# Mutating a nanobody against a Mailhella sulfur relay protein

The target is a sulfur relay protein of the TusE/DsrC/DsvC family from Mailhella, and the binder is a 119-residue nanobody. All structures and binding outcomes here come from computer prediction, not from laboratory measurement.

Target sequence: MAEVSYEGKTFEVDEDGFLLRFDDWCPEWLDYVKESEGIAELSDDHKKVIDFLQDYYKKNGIAPMVRIMTKNTGYKLKDIYALFPSGPGKGACKMAGLPKPTGCV

Starting nanobody: EVQLVESGGGLVQPGGSLRLSCAASGRTSSIYYMGWFRQAPGQEREFVALIDWDTGDPDYSDSAKGRFTISRDNAKNTVYLQMNSLKPEDTGVYFCAAIDINSNDPHYWGQGTQVTVSS

The predicted pose of the binder on its target:
Amino acid sequence: MAEVSYEGKTFEVDEDGFLLRFDDWCPEWLDYVKESEGIAELSDDHKKVIDFLQDYYKKNGIAPMVRIMTKNTGYKLKDIYALFPSGPGKGACKMAGLPKPTGCV
Amino acid sequence: EVQLVESGGGLVQPGGSLRLSCAASGRTSSIYYMGWFRQAPGQEREFVALIDWDTGDPDYSDSAKGRFTISRDNAKNTVYLQMNSLKPEDTGVYFCAAIDINSNDPHYWGQGTQVTVSS
């Protein structure tokens, strides 16, 4: 679809900027999305959400639904938007390297 | 599938109040959250408030907390935003949004209603 270059690495992305393959996720991808979201530094709270998302995806092959995300992380939806301004999908799931869910925009 | 229709925007002086309404129609049984985002000119849409459709638990952005109240009427598939103590920085287009069972981000959006706060 498209490509993004960041600090000497090139990533294949979909039309909305999601990583095409989870296996391409790396620290440079994390830094790229962090900067595009305007996040100065990733906190432990950010990392907790990202780790949960990646673990869930590895086990289930799909991104968790938002209620699963909030229930299992203990964060409310407002906290997710505070941590990831673009929201649970375009913010958190994208930063975690999850592919865009089928049937989503 | 799901249509969202906002109403209640307008021009108001600082310190004033407005009440927005958003009625949902169509296949509304899959809605998890419903609420409001806003967009000032030249800015991206930002979260204002969302309400859990099943529990009624509200979530507010820091800028809305204490001044805005989101509520729902499940019988009418309608969500309301009571905006008090309005400030010029609240000016923007307010969009109703719904998050359904199949997505993590708002999938359904209304047309937007203009809120202008100026003296």

Numbering runs sequentially along each chain and follows no antibody scheme. The site combines the target's helical residues V66, R67, L77, K78, Y81, G89 and K90 with loop residues such as P64, M65, K76 and the C-terminal tail. All three nanobody CDR loops reach it, as do framework residues F37 and F47.

Each design is compared with the parent sequence, meaning the best so far.

## Design 1: positions 54 and 105

With D to L at position 54 and D to N at position 105, predicted binding strength shrinks sharply. In the parent sequence, D54 in CDR2 forms a salt bridge with target R67, and D105 in CDR3 hydrogen-bonds to the backbone of target G89 and K90. Both negative charges are now gone. The model cannot place the variant reliably, so its new contacts are unknown.

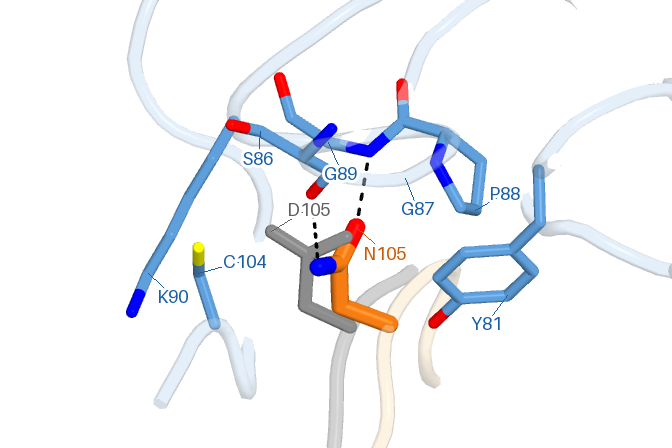
D to N at position 105 near target G89 and K90, with the old side chain gray, the new one orange and target residues blue. Throughout, dashed lines are the polar contacts of just the one model drawn; the discussion ignores those that don't recur across predictions.

## Design 2: positions 32 and 59

From what the model says, Y to H at position 32 with D to P at position 59 likely diminishes binding greatly. Y32 in CDR1 rests against target R67, while D59 in CDR2 forms a salt bridge with target K76. Proline cannot supply that charge and constrains the backbone, though no dependable structure emerges to show which mutation matters.

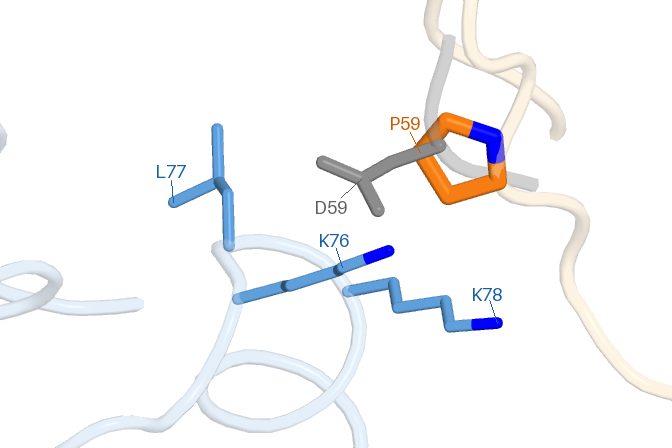
D to P at position 59 near target K76, L77 and K78.

## Design 3: positions 105 and 106

The variant with D to Y at position 105 and P to Y at position 106 behaves as a severely compromised binder in the prediction. P106 only grazes target Y81, but D105 fits against target G89. Bulky rings may not suit this close approach to the backbone, although the variant's placement is too uncertain to tell.

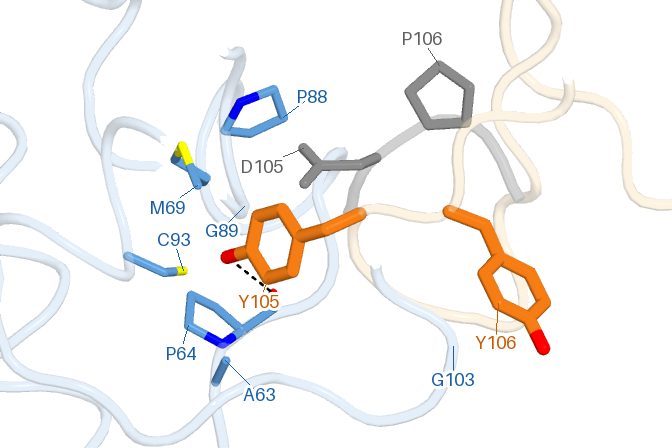
D to Y at position 105 and P to Y at position 106 near target P88, G89 and C93.

## Design 4: positions 32 and 103

With Y to E at position 32 and S to G at position 103, the nanobody is predicted to engage the target more strongly than the parent sequence does. E32 replaces a backbone hydrogen bond to target R67 with a salt bridge. In CDR3, S103 only brushed target C104, whereas G103 makes a backbone-to-backbone hydrogen bond with target V66, a partner to which binder N104 loses its own bond. Glycine's flexibility may help the loop settle, but either mutation could explain the gain. Both enter the parent sequence.

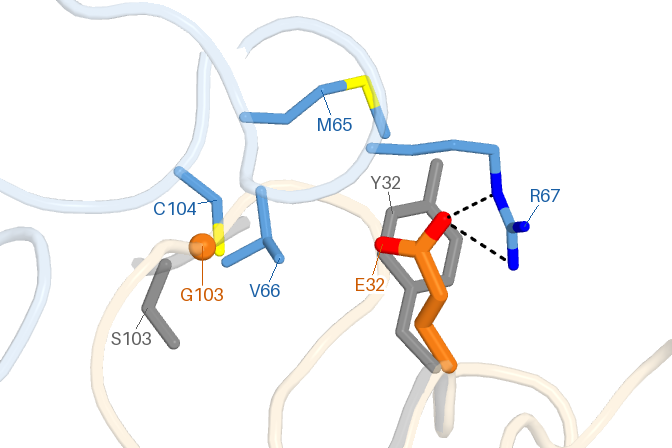
Y to E at position 32 and S to G at position 103 near target V66, R67 and C104.

## Design 5: positions 54 and 105

For D to G at position 54 with D to N at position 105, computed binding strength falls steeply, and no reliable complex forms. D54 now has little contact with target R67, so suspicion falls on losing D105. Asparagine keeps its size but lacks the charge that makes aspartate a strong acceptor for backbone NH groups.

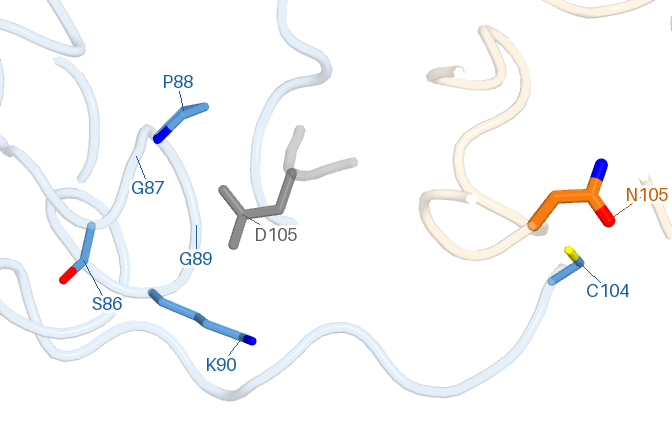
D to N at position 105, overlaid on the earlier design's pose, near target G89 and K90.

## Design 6: positions 50 and 59

According to the model, L to R at position 50 with D to A at position 59 likely weakens binding greatly. L50 in CDR2 touches target L77, and D59 pairs with target K76 and bonds to the backbone of L77 and K78. Adding a positive charge and removing a negative one plausibly suits this lysine-flanked patch poorly. The variant finds no trustworthy position.

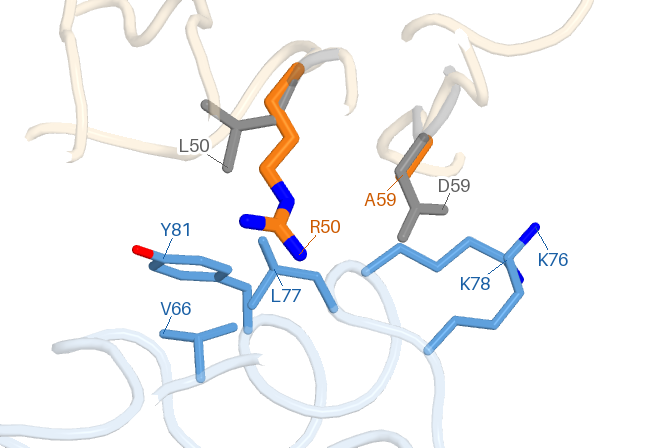
L to R at position 50 and D to A at position 59, overlaid on the earlier design's pose, near target K76, L77 and K78.

## Design 7: positions 56 and 100

The variant with G to D at position 56 and D to R at position 100 is modelled as an improved binder. Position 56 has no lasting target contact before or after. The longer R100 just reaches target G103, where aspartate made no steady contact, and binder N102 now leans on target M65. These small changes do not clearly explain the gain. Both mutations carry forward.

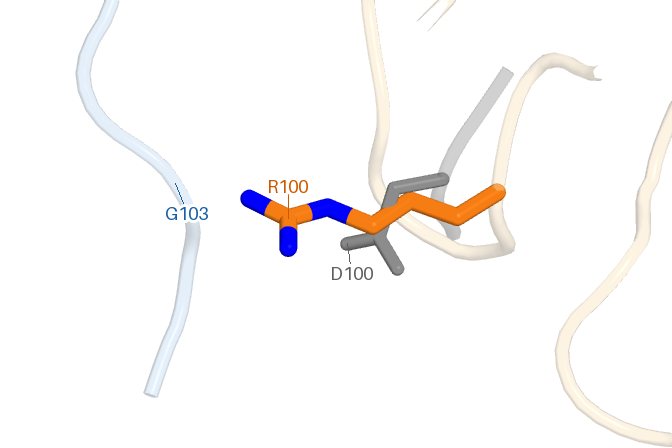
D to R at position 100 near target G103.

## Design 8: positions 32 and 50

With E to Y at position 32 and L to G at position 50, the nanobody is expected to engage the target more strongly. The restored Y32 gives up the salt bridge but lies against both target V66 and R67. G50 loses leucine's contact with target L77. Binder I101 gains a backbone hydrogen bond to target R67, while binder D52 and D54 lose their salt bridges to it. Those charge pairs therefore seem dispensable. Both mutations join the parent sequence.

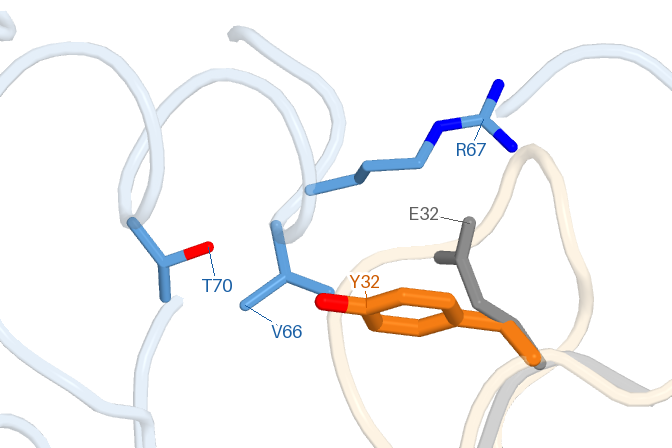
E to Y at position 32 near target V66, R67 and T70.

## Design 9: positions 100 and 104

For R to E at position 100 with N to T at position 104, predicted binding strength persists. E100 gives up a faint contact with target V105. T104, also small and polar, keeps asparagine's hydrogen bond to the target P64 backbone and its contacts with target P88 and P101, but loses the bond to target G89. The parent sequence stays.

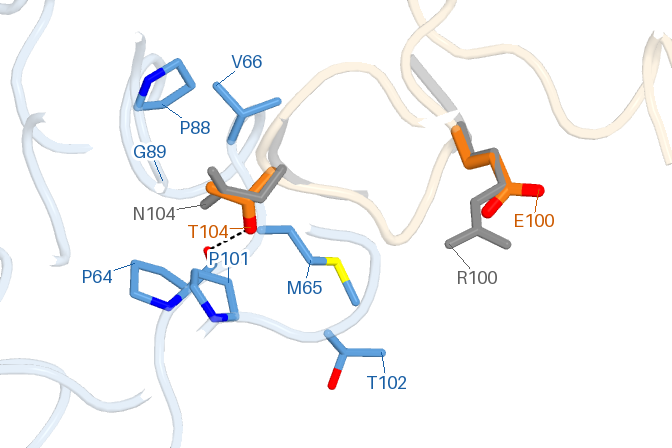
R to E at position 100 and N to T at position 104 near target P64, P88, G89 and P101.

## Design 10: positions 102 and 103

From what the model says, N to D at position 102 with G to S at position 103 likely diminishes binding greatly. D102 largely withdraws from target M65, a nonpolar neighbor ill suited to a charge. S103 keeps the backbone bond with target V66, but binder N104 gains contact with V66 and loses its bond to target G89. The added side chain may be displacing the loop.

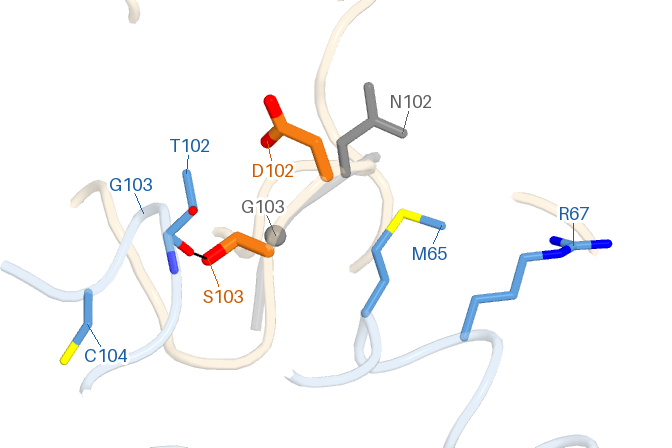
N to D at position 102 and G to S at position 103 near target M65, R67 and C104.

## Design 11: positions 32 and 100

The variant with Y to H at position 32 and R to D at position 100 behaves as a compromised binder in the model. The smaller H32 still meets target R67 but no longer covers V66. D100 loses a marginal contact with target V105. Since design 9 tolerates an acid at position 100, histidine is the likelier cause.

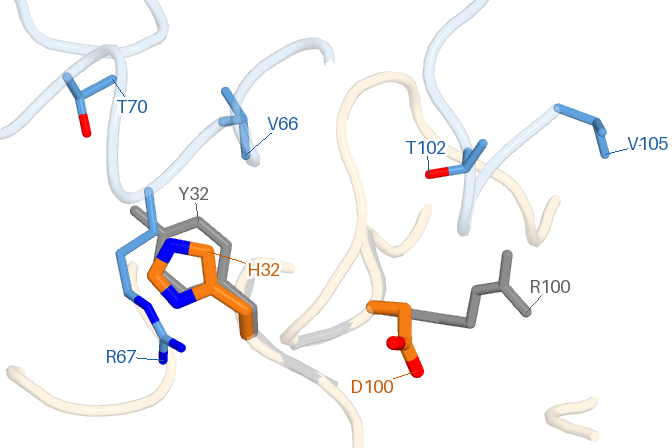
Y to H at position 32 and R to D at position 100 near target V66, R67 and V105.

## Design 12: positions 101 and 102

With I to Q at position 101 and N to Y at position 102, the nanobody is predicted to engage the target about as strongly as before. Q101 hydrogen-bonds to target R67, as the backbone of I101 did, and Y102 takes over asparagine's contact with target M65. The same partners are served, and neither mutation is kept.

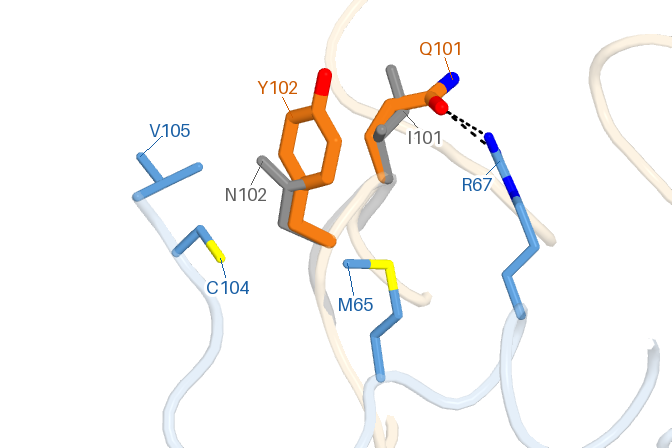
I to Q at position 101 and N to Y at position 102 near target M65 and R67.

## Design 13: positions 34 and 57

For M to V at position 34 with D to Q at position 57, predicted binding strength grows. Neither position, in CDR1 and CDR2 respectively, holds a steady target contact before or after, and binder D59 keeps its salt bridge to target K76 while fitting against it less closely. The contacts do not explain this gain. Both mutations enter the parent sequence.

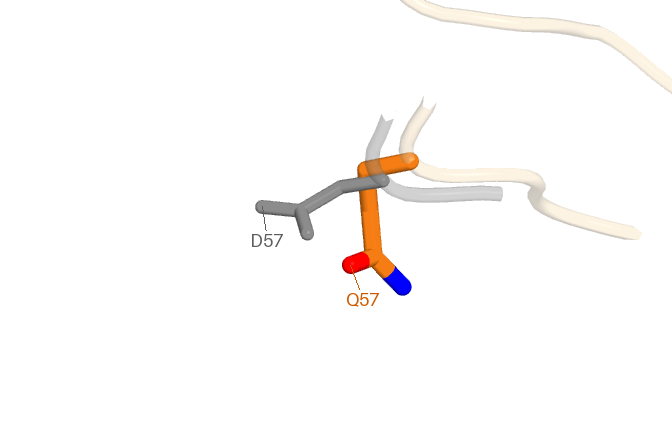
D to Q at position 57, with no target residue near enough to draw.

## Design 14: positions 32 and 33

The model suggests that Y to I at position 32 with Y to V at position 33 likely diminishes binding. I32 keeps contact with target R67 but loses V66, and V33 hardly reaches target L77. The shorter side chains seem to cover these nonpolar residues poorly. Binder D52 and D54 regain salt bridges to target R67, but binder D59, I101 and N104 lose their bonds to target K76, R67 and G89, respectively.

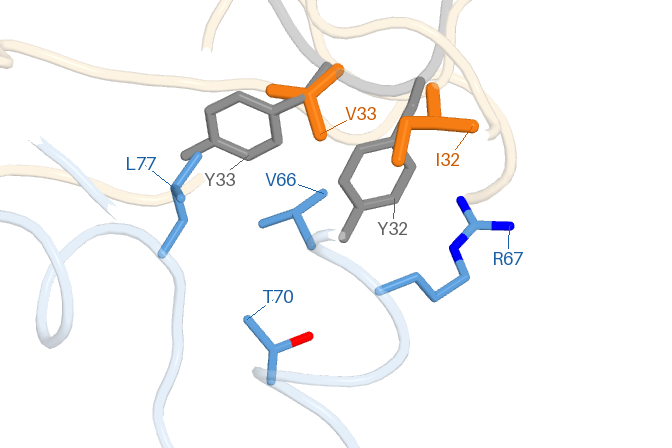
Y to I at position 32 and Y to V at position 33 near target V66, R67 and L77.

## Design 15: positions 59 and 105

The variant with D to N at position 59 and D to S at position 105 is modelled as a badly compromised binder, with no settled position on the target. Both replacements can still hydrogen-bond, but neither offers aspartate's charge to target K76 or to the backbone of target G89 and K90. Polarity alone appears insufficient at one or both positions.

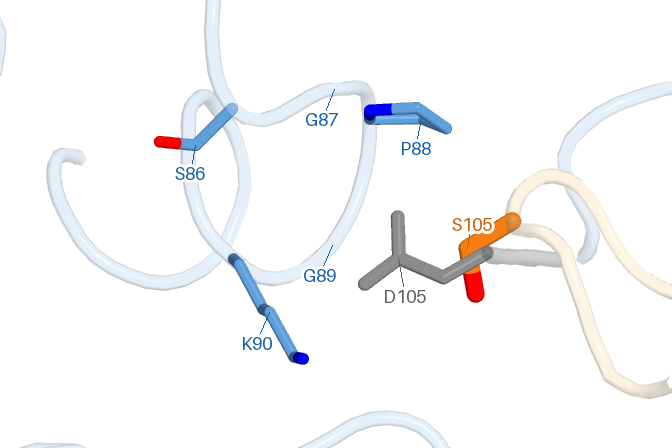
D to S at position 105, overlaid on the earlier design's pose, near target G89 and K90.

## Design 16: positions 32 and 103

With Y to F at position 32 and G to S at position 103, the nanobody is predicted to engage the target far less strongly. F32 preserves the contacts with target V66 and R67, and S103 keeps the backbone bond with V66. Yet binder N104 again gains V66 and loses target G89, and the bonds from binder D59 to target K76 and binder I101 to target R67 disappear. The resemblance to design 10 points to serine, though the missing hydroxyl may contribute.

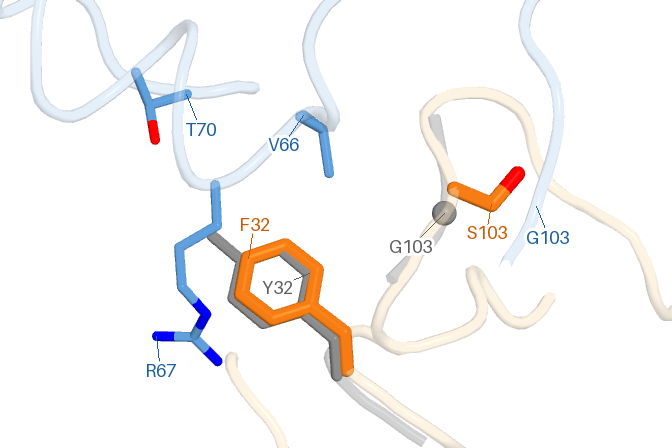
Y to F at position 32 and G to S at position 103 near target V66, R67 and T70.

## Design 17: positions 57 and 102

For Q to D at position 57 with N to Y at position 102, computed binding strength holds about level. D57 comes just within reach of target K76, where glutamine had no steady contact. Y102 stays against target M65 but gives up the hydrogen bond that N102 makes to target R67 in this parent sequence. As in design 12, there seems to be room for a ring. Neither mutation carries forward.

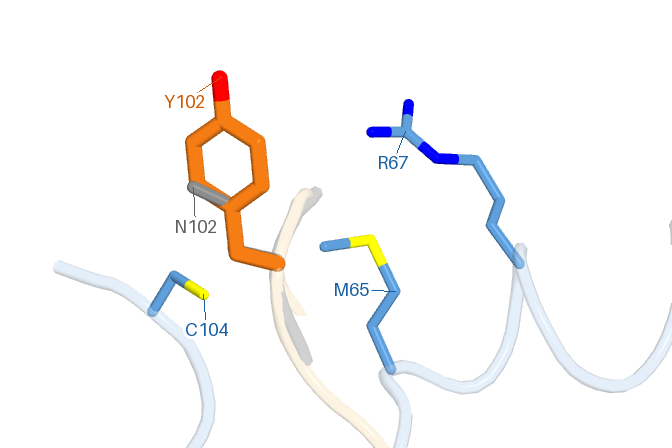
N to Y at position 102 near target M65, R67 and C104.

## Design 18: positions 100 and 104

From what the model says, R to Y at position 100 with N to D at position 104 likely weakens binding greatly. In the parent sequence, R100 bonds to the backbone of target C104, and N104 bonds to that of target P64 and G89. Aspartate cannot donate a hydrogen bond to a backbone carbonyl and would put a charge beside target P88 and P101. This remains an inference, since the variant cannot be placed with confidence.

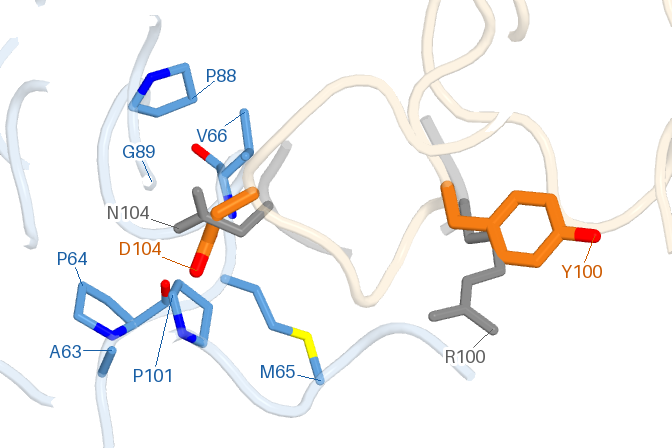
R to Y at position 100 and N to D at position 104 near target P64, P88, G89 and P101.

## The resulting nanobody

Design 13 is the best overall, with a confidently modelled interface and much stronger predicted binding than the starting nanobody. It carries V34, G50, D56, Q57, R100 and G103, and position 32 is back to tyrosine.

Final sequence: EVQLVESGGGLVQPGGSLRLSCAASGRTSSIYYVGWFRQAPGQEREFVAGIDWDTDQPDYSDSAKGRFTISRDNAKNTVYLQMNSLKPEDTGVYFCAAIRINGNDPHYWGQGTQVTVSS

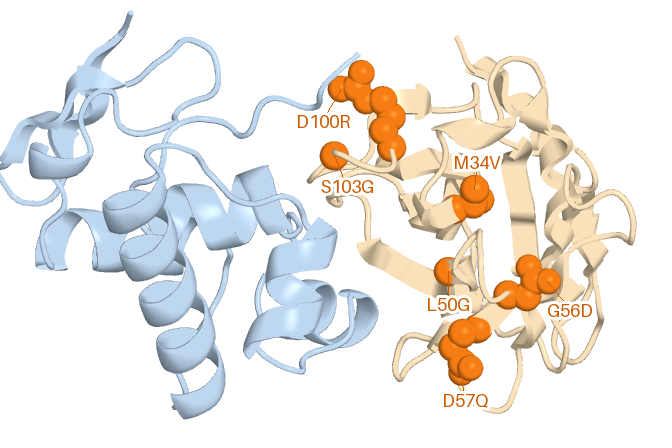
The final complex, with the target pale blue, the binder pale orange and the side chains that differ from the start as orange spheres.

## What this target wants

The predictions favor a CDR3 that hydrogen-bonds to the target's backbone, with glycine at 103 beside target V66, a small neutral polar residue at 104 beside target P64, and aspartate at 105 against target G89 and K90. They also favor aspartate at 59 for target K76, and tyrosines at 32 and 33 over target V66, R67 and L77. Framework F37 and F47 meet target Y81 but are never varied.

Binder positions 100 to 102 appear more tolerant, and salt bridges to target R67 seem optional. Because mutations always come in pairs, individual effects remain inferred. Within that limit, the predictions argue against replacing D59 or D105, putting serine at 103, placing aspartate at 102 or 104, or shrinking both CDR1 tyrosines.